Side-chain changes in a minibinder against a bacterial heptose phosphatase

A tyrosine near the end of a target helix marked the binding site on bacterial D,D-heptose 1,7-bisphosphate phosphatase, a mostly helical surface rich in tyrosine and lysine. The binder was a 64-residue miniprotein. All structures and outcomes were computed, and none was tested experimentally.

Target sequence: MQIKALFLDRDGVINSDYDHVFKKEDIKFLEGIFDLVREAKKKGYIVIIVTNQAGIAKKIFSEEEFINLMKWMVKQFLKRNAIIDDYFYCPYHPEFQEIKYKNYKYDRKPYPGMLLKAKYKYNIDMKKSIFIGDKLTDMIAGEKANIGKLIYFNKNKAREYITIDNHYEIKKLI

Starting binder: MIDQRNFLFSQLKILKEKAKKRGKDELAEEIEEILNKKDKDEWDKSEVEEVLNIFIQAQMELEE

Folding the sequences together gives this model.
């Protein structure tokens, strides 16, 4: 039986984007995100975060620091009766070609690698799935992964994409 | 799961032959190395990740 997913970018969708956010003290959750995740779970979606984290390649923070932040973030959702089922992150950046991360090139959005890894891990029906991202690279990655509904979470409308800047409005569409 | 590992293994064999036919010999060698190293009953988390990485790489580079 195939599963449907709500895919979420982290920075700019879940929390405010302050470039390379890695400390829990710096996380500011966006209004409506917990309600959206609760509604997605109620509607039968699994909820998966997919995030480029070039700060790891740039050595601004460690992979361990990132993982600890994500454990904390998952707990914050759980405390509010909202479930994050999994997360995928890309530690690679083309300008910081550390050998350790070279094999993650195609995970970095706009490549679809993280979405495809989720697809294979959970046997996801991508056409029944939704991806919310705040950058055009998210939209391109979602297209390459054949996601059925792509939502551009941005104040600036992108002509070719459904553009919404309010999670309460997105909640109505799922 | 075992079925997903068997699926990935069989797909990598197909992608290896596709890479050879297109003259992408280095990619074909990388796939062969993975097939030889991972011809076993169980994969740990890092081995699954390694297999997925080459699988996605091959799909992207052979997409033409």

Every change was made in the binder, and residues numbered above 100 belong to the target. Each candidate was built on, and compared with, the best design so far.

The first candidate combined E49Q, N53A and E61L in helix 3. E49 had formed a salt bridge with K117, while N53 and E61 had hydrogen-bonded to K117 and Y106, respectively. The predicted interface was far less stable. No reliable binding pose emerged, perhaps because several polar links were removed together.

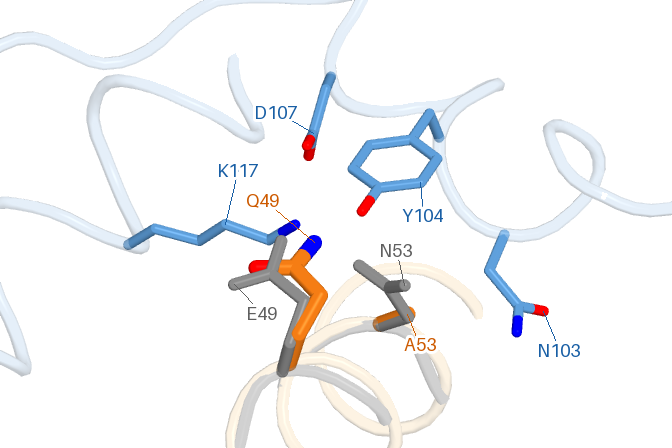
E49Q and N53A near target N103, Y104, D107 and K117, with old side chains gray, new ones orange and target residues blue. These views use one predicted model apiece and draw its polar contacts as dashes; the text goes by what most predictions agree on, which may be fewer bonds.

E49D, L52P and F55D altered the same helix, where E49 and L52 had contacted K117 and F55 had rested on Y120. The variant was modelled as a severely compromised binder and could not be placed with confidence. Proline may have disrupted the helix, and aspartate is a poor substitute for an aromatic ring.

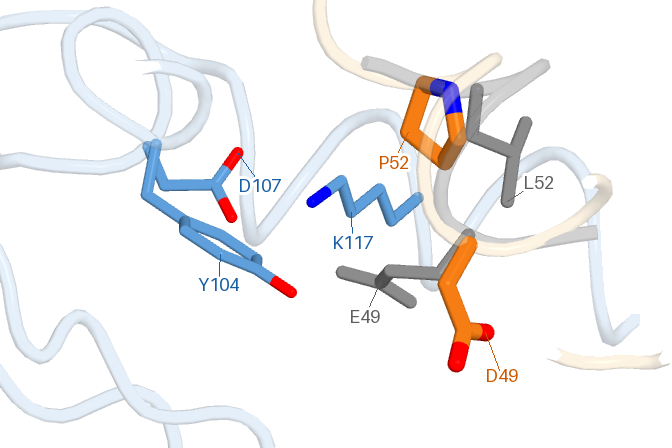
E49D and L52P, overlaid on the earlier pose, near target Y104, D107 and K117.

M60F replaced a helix 3 methionine lying against Y106 and P112. It improved predicted binding and was carried forward. F60 kept both partners and reached L116, although the E49 salt bridge was lost. A rigid ring probably filled this nonpolar patch better than a flexible chain.

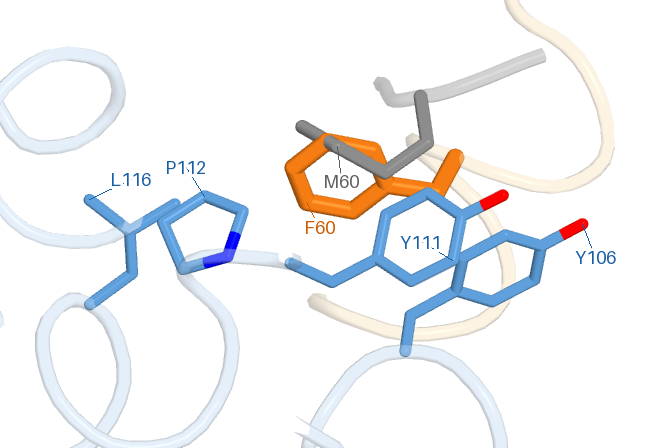
M60F with target Y106, Y111, P112 and L116.

E33K and N53K came next. E33, in helix 2, had no lasting target contact, whereas N53 now hydrogen-bonded to both K117 and the N103 backbone. Predicted affinity fell sharply, and no dependable pose remained. Either new positive charge could have been unwelcome at this lysine-rich site.

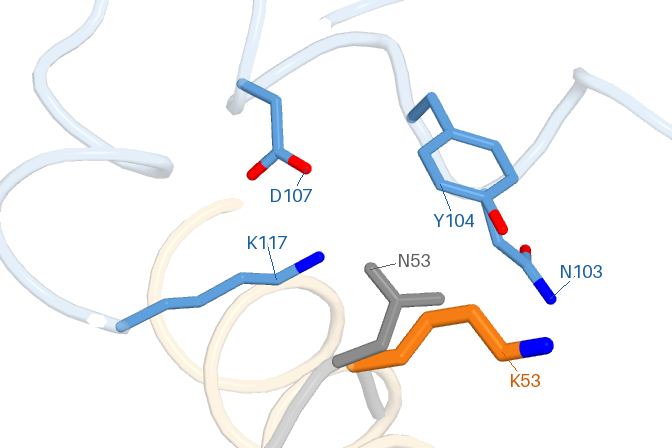
N53K with target N103, Y104, D107 and K117.

Q4Y changed a residue in the N-terminal loop that bonded to the Y120 backbone, while I56V shortened a helix 3 side chain touching G113, L116 and Y120. The modelled interface was less stable. Y4 only grazed Y120, and V56 lay against G113 and K117. Either the lost hydrogen bond or the reduced packing could have been responsible.

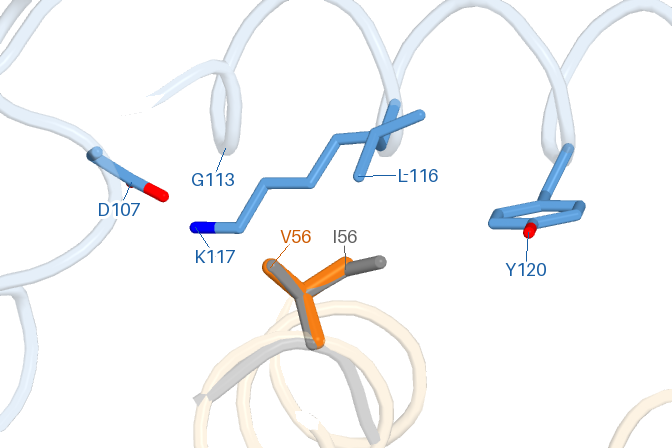
I56V, from the candidate with Q4Y, near target G113, L116, K117 and Y120.

I56V was then tested alone, at the same contact with G113, L116 and Y120. The variant was predicted to bind about as well as the best design so far and was not retained. V56 kept G113 and L116 and traded Y120 for K117. The missing carbon seemed dispensable, which implicated Q4Y in the preceding loss.

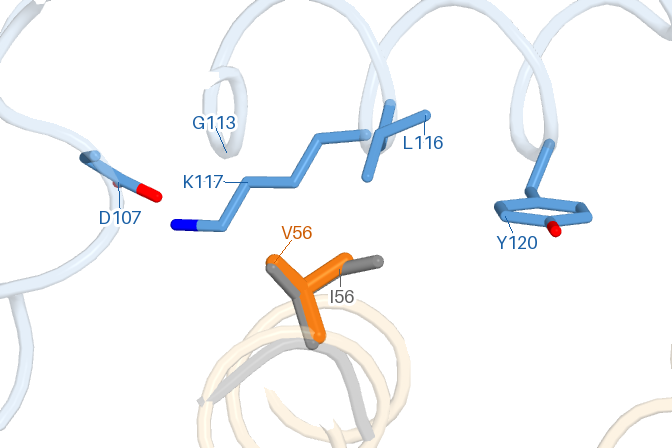
I56V alone, near target G113, L116, K117 and Y120.

Q4F and F55W put larger rings at two positions facing Y120, where Q4 had bonded to the backbone and F55 had packed. The pair badly impaired predicted binding, leaving no trustworthy pose. Phenylalanine lacks the hydrogen-bonding amide of glutamine, and tryptophan may have been too bulky.

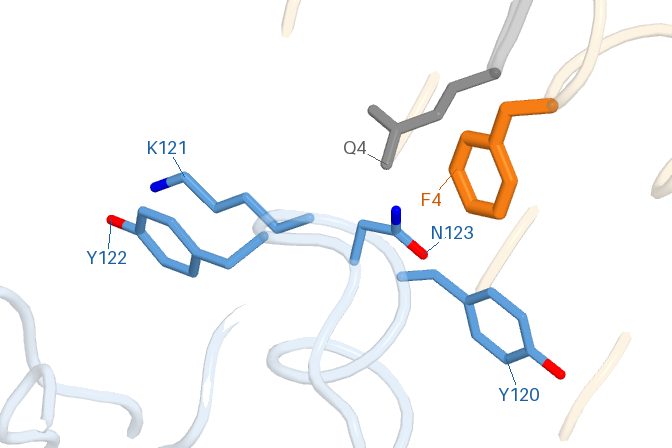
Q4F with target Y120, K121, Y122 and N123.

N53K, on its own, replaced the asparagine that linked the N103 backbone and K117. Computed affinity dropped steeply, again without a credible pose, so this change sufficed to explain the earlier result with E33K. Lysine cannot accept a hydrogen bond from K117 and probably repelled it.

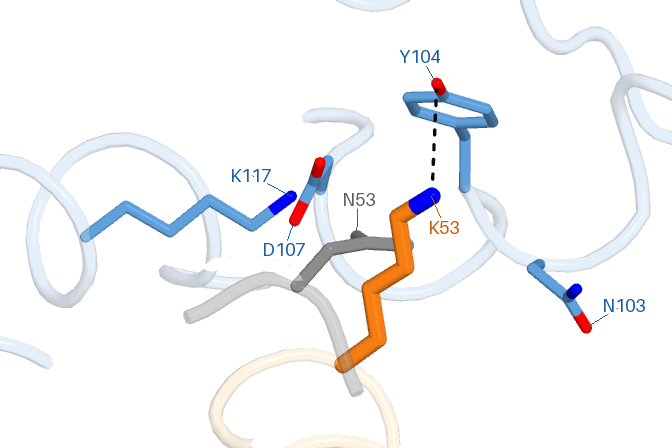
N53K alone, near target N103, Y104, D107 and K117.

Q4L and F7L, the latter in helix 1, changed two contacts with Y120, and N53Q lengthened the amide bonded to N103 and K117. The interface was predicted to be less stable. Both leucines touched Y120, and Q53 kept its bonds and added D107. However, binder Q57 lost contact with Y104 and the K105 backbone, suggesting that the longer amide disturbed its neighbour.

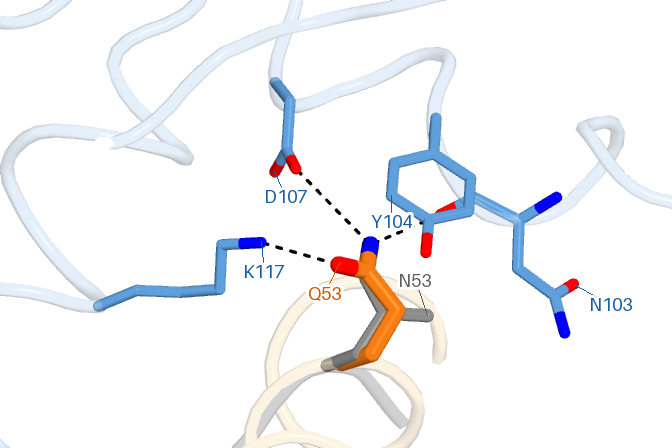
N53Q, from the candidate with Q4L and F7L, near target N103, Y104, D107 and K117.

Q57K and E61I lay toward the end of helix 3. Q57 had hydrogen-bonded to D107 and the backbone of K105 and Y106, and E61 had bonded to Y106. The variant behaved as a much poorer binder in the model, with no well-defined pose. The added positive charge or the loss of the E61 bond may have contributed.

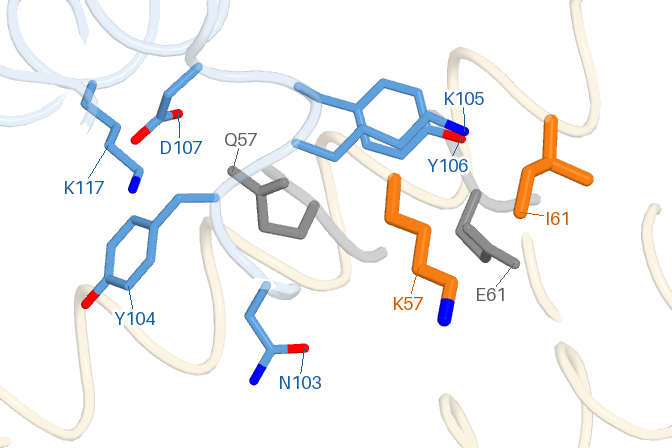
Q57K and E61I near target Y104, K105, Y106 and D107.

L52F enlarged a side chain resting on K121, and Q57R replaced the glutamine bonded around Y106. Together they greatly weakened predicted binding. F52 shifted to K117 and Y120, R57 merely packed against Y106, and binder N53 lost its bond to N103. As with lysine, a positive charge at position 57 may have suited the site poorly.

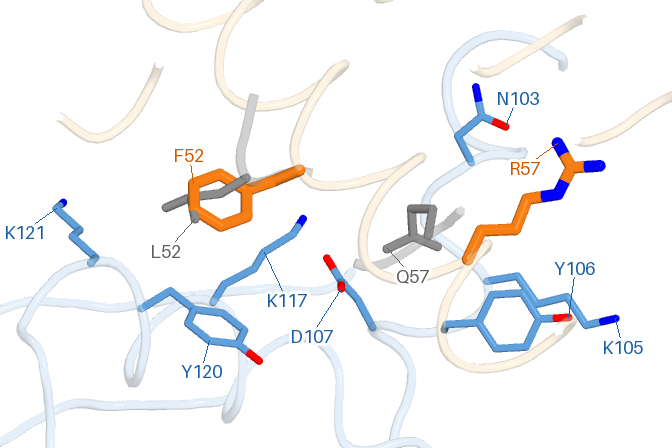
Q57R and L52F near target Y106, D107, K117, Y120 and K121.

E30Q, Q57Y and Q59A followed. E30, in helix 2, had only brushed N103, Q57 had held the bonds around Y106, and Q59 had no persistent target contact. Predicted affinity rose, and all three changes were kept. Y57 packed against N103 and Y106, while Q30 and A59 added no contacts. Aromatic packing plausibly outweighed the lost hydrogen bonds, although Q57Y was never tested alone.

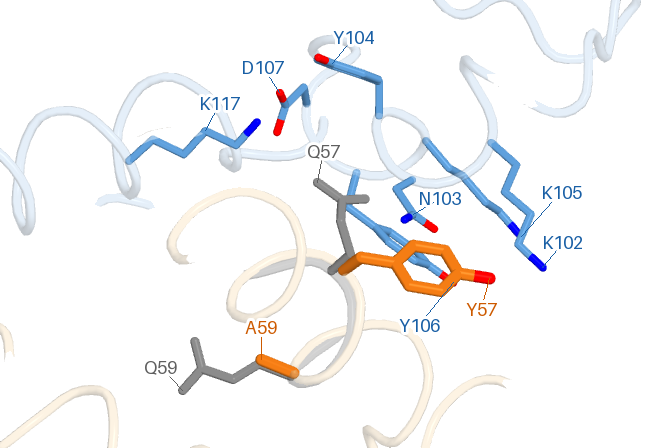
Q57Y and Q59A near target K102, N103, Y104 and Y106.

Q4Y was tested singly, with Q4 now lying against N123. The computed interface was less stable. Y4 made only glancing contact with Y120 and K121, suggesting that a bulky ring fitted this edge less well than a slender amide.

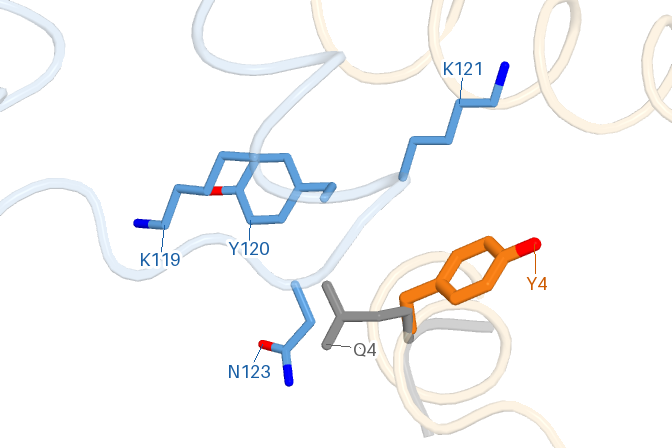
Q4Y with target K119, Y120, K121 and N123.

F7L and N53Q returned without Q4L. F7 had packed against Y120, and N53 had touched Y104 and bonded to K117. The variant was modelled as a weaker binder. Q53 added bonds to N103 and D107, but L7 no longer held Y120. Extra hydrogen bonds thus did not guarantee a gain, though the cost could not be assigned to either change.

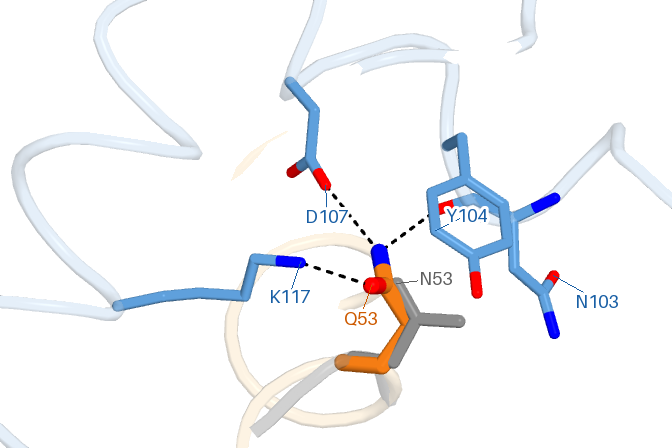
N53Q, from the candidate with F7L, near target N103, Y104, D107 and K117.

Q11K changed a helix 1 residue with no regular target contact. It left predicted binding essentially unchanged and was not adopted. K11 also stayed clear of the target, which probably explained why its charge was tolerated.

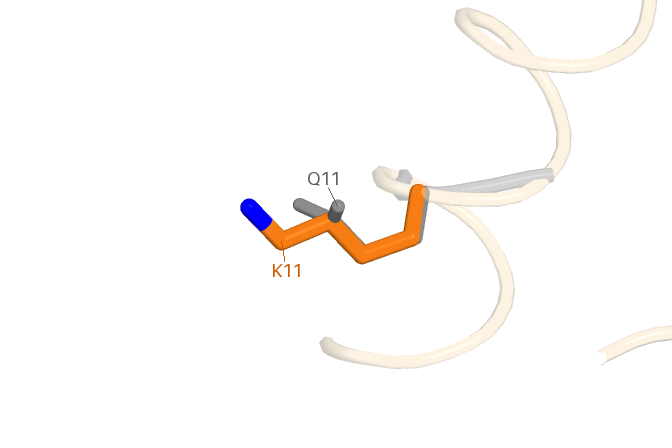
Q11K, with no target residue close enough to be drawn.

L8V and I56V shortened two nonpolar side chains. L8, in helix 1, had made no sustained target contact, while I56 touched G113, L116 and K117. Predicted affinity increased, and both changes were kept. V8 met Y120, V56 retained G113 and K117, and binder D3 gained a backbone hydrogen bond with K121 and contact with Y122. The N-terminus may have settled closer to the target. The earlier neutral result for I56V pointed toward L8V, but came from a different background.

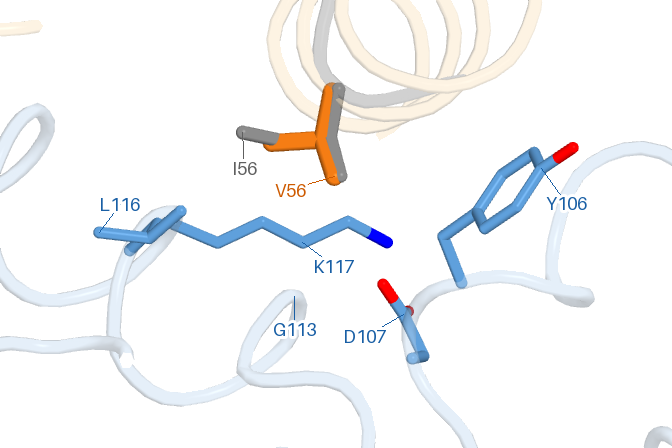
I56V, from the candidate with L8V, near target G113, L116 and K117.

Q4Y and N53K were then combined. Q4 now bonded to N123 and the Y120 backbone, and N53 still bonded to K117. The predicted interface was much less stable. Y4 exchanged its bonds for one to target Q2, K53 lost K117, and binder D3 came away from K121 and Y122. Each change had also been unfavorable alone, consistent with a preference for the original amides.

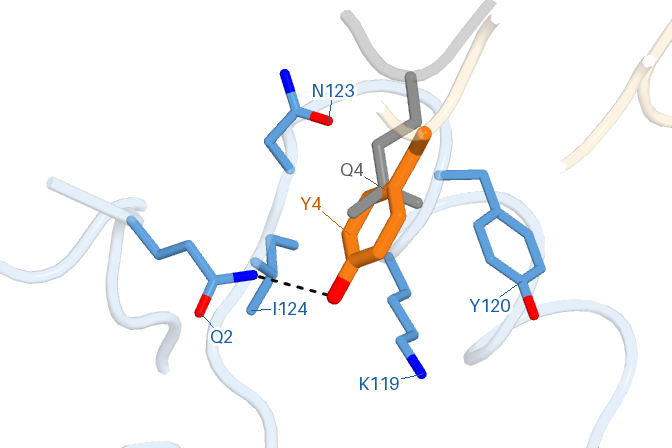
Q4Y, from the candidate with N53K, near target Q2, K119, Y120 and N123.

Q30P, V56L and F60D altered a marginal contact with N103, the valine against G113 and K117, and the ring among Y106, Y111, P112 and L116. The variant was predicted to be a far weaker binder and had no convincing pose. A charge in the nonpolar patch was a likely cause, although proline in helix 2 or a differently branched residue at 56 could also have contributed.

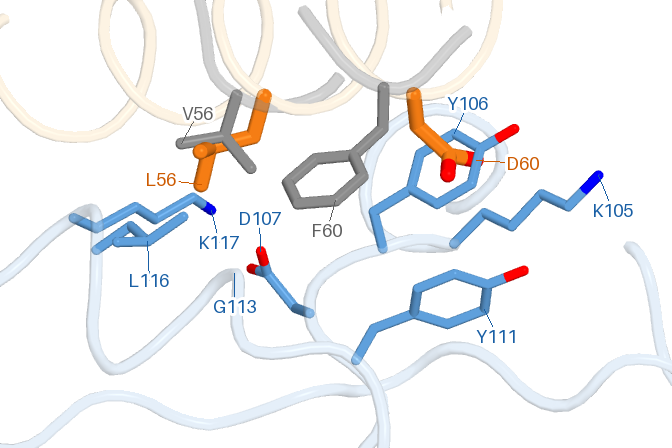
V56L and F60D, overlaid on the earlier pose, near target Y106, Y111, G113, L116 and K117.

The best design overall carried L8V, E30Q, I56V, Q57Y, Q59A and M60F. It was predicted to bind far better than the starting design, with a confidently modelled interface.

Final binder: MIDQRNFVFSQLKILKEKAKKRGKDELAEQIEEILNKKDKDEWDKSEVEEVLNIFVYAAFELEE

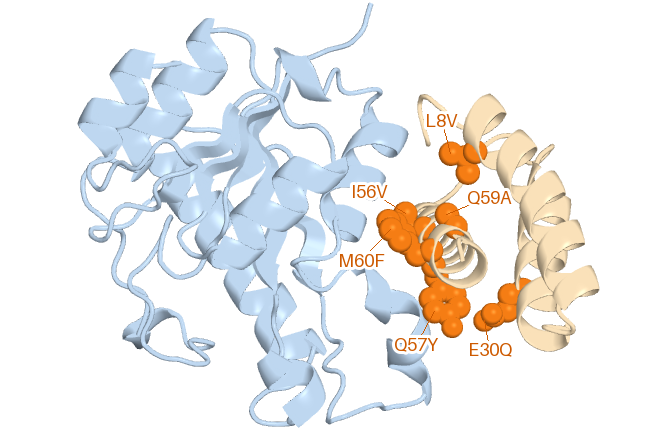
The final complex, with the target pale blue, the binder pale orange and side chains that differ from the start as orange spheres.

The predictions favored a binder that covered both tyrosine-centred parts of the site. Around target Y106, they favored phenylalanine at binder position 60, reaching P112 and L116, with tyrosine at 57 and a hydrogen bond from E61. Around Y120, the preferred design packed F7, V8 and F55, while D3 and Q4 bonded to the target backbone. Between these regions, the model favored asparagine at 53 to bond with K117, valine or isoleucine at 56 against G113, and leucine at 52 along K117 and K121. It disfavored lysine at 53 and tyrosine at 4 even as single changes. On weaker evidence from combined changes, it also argued against positive charge at 57, aspartate at 55 or 60, and proline within the helices.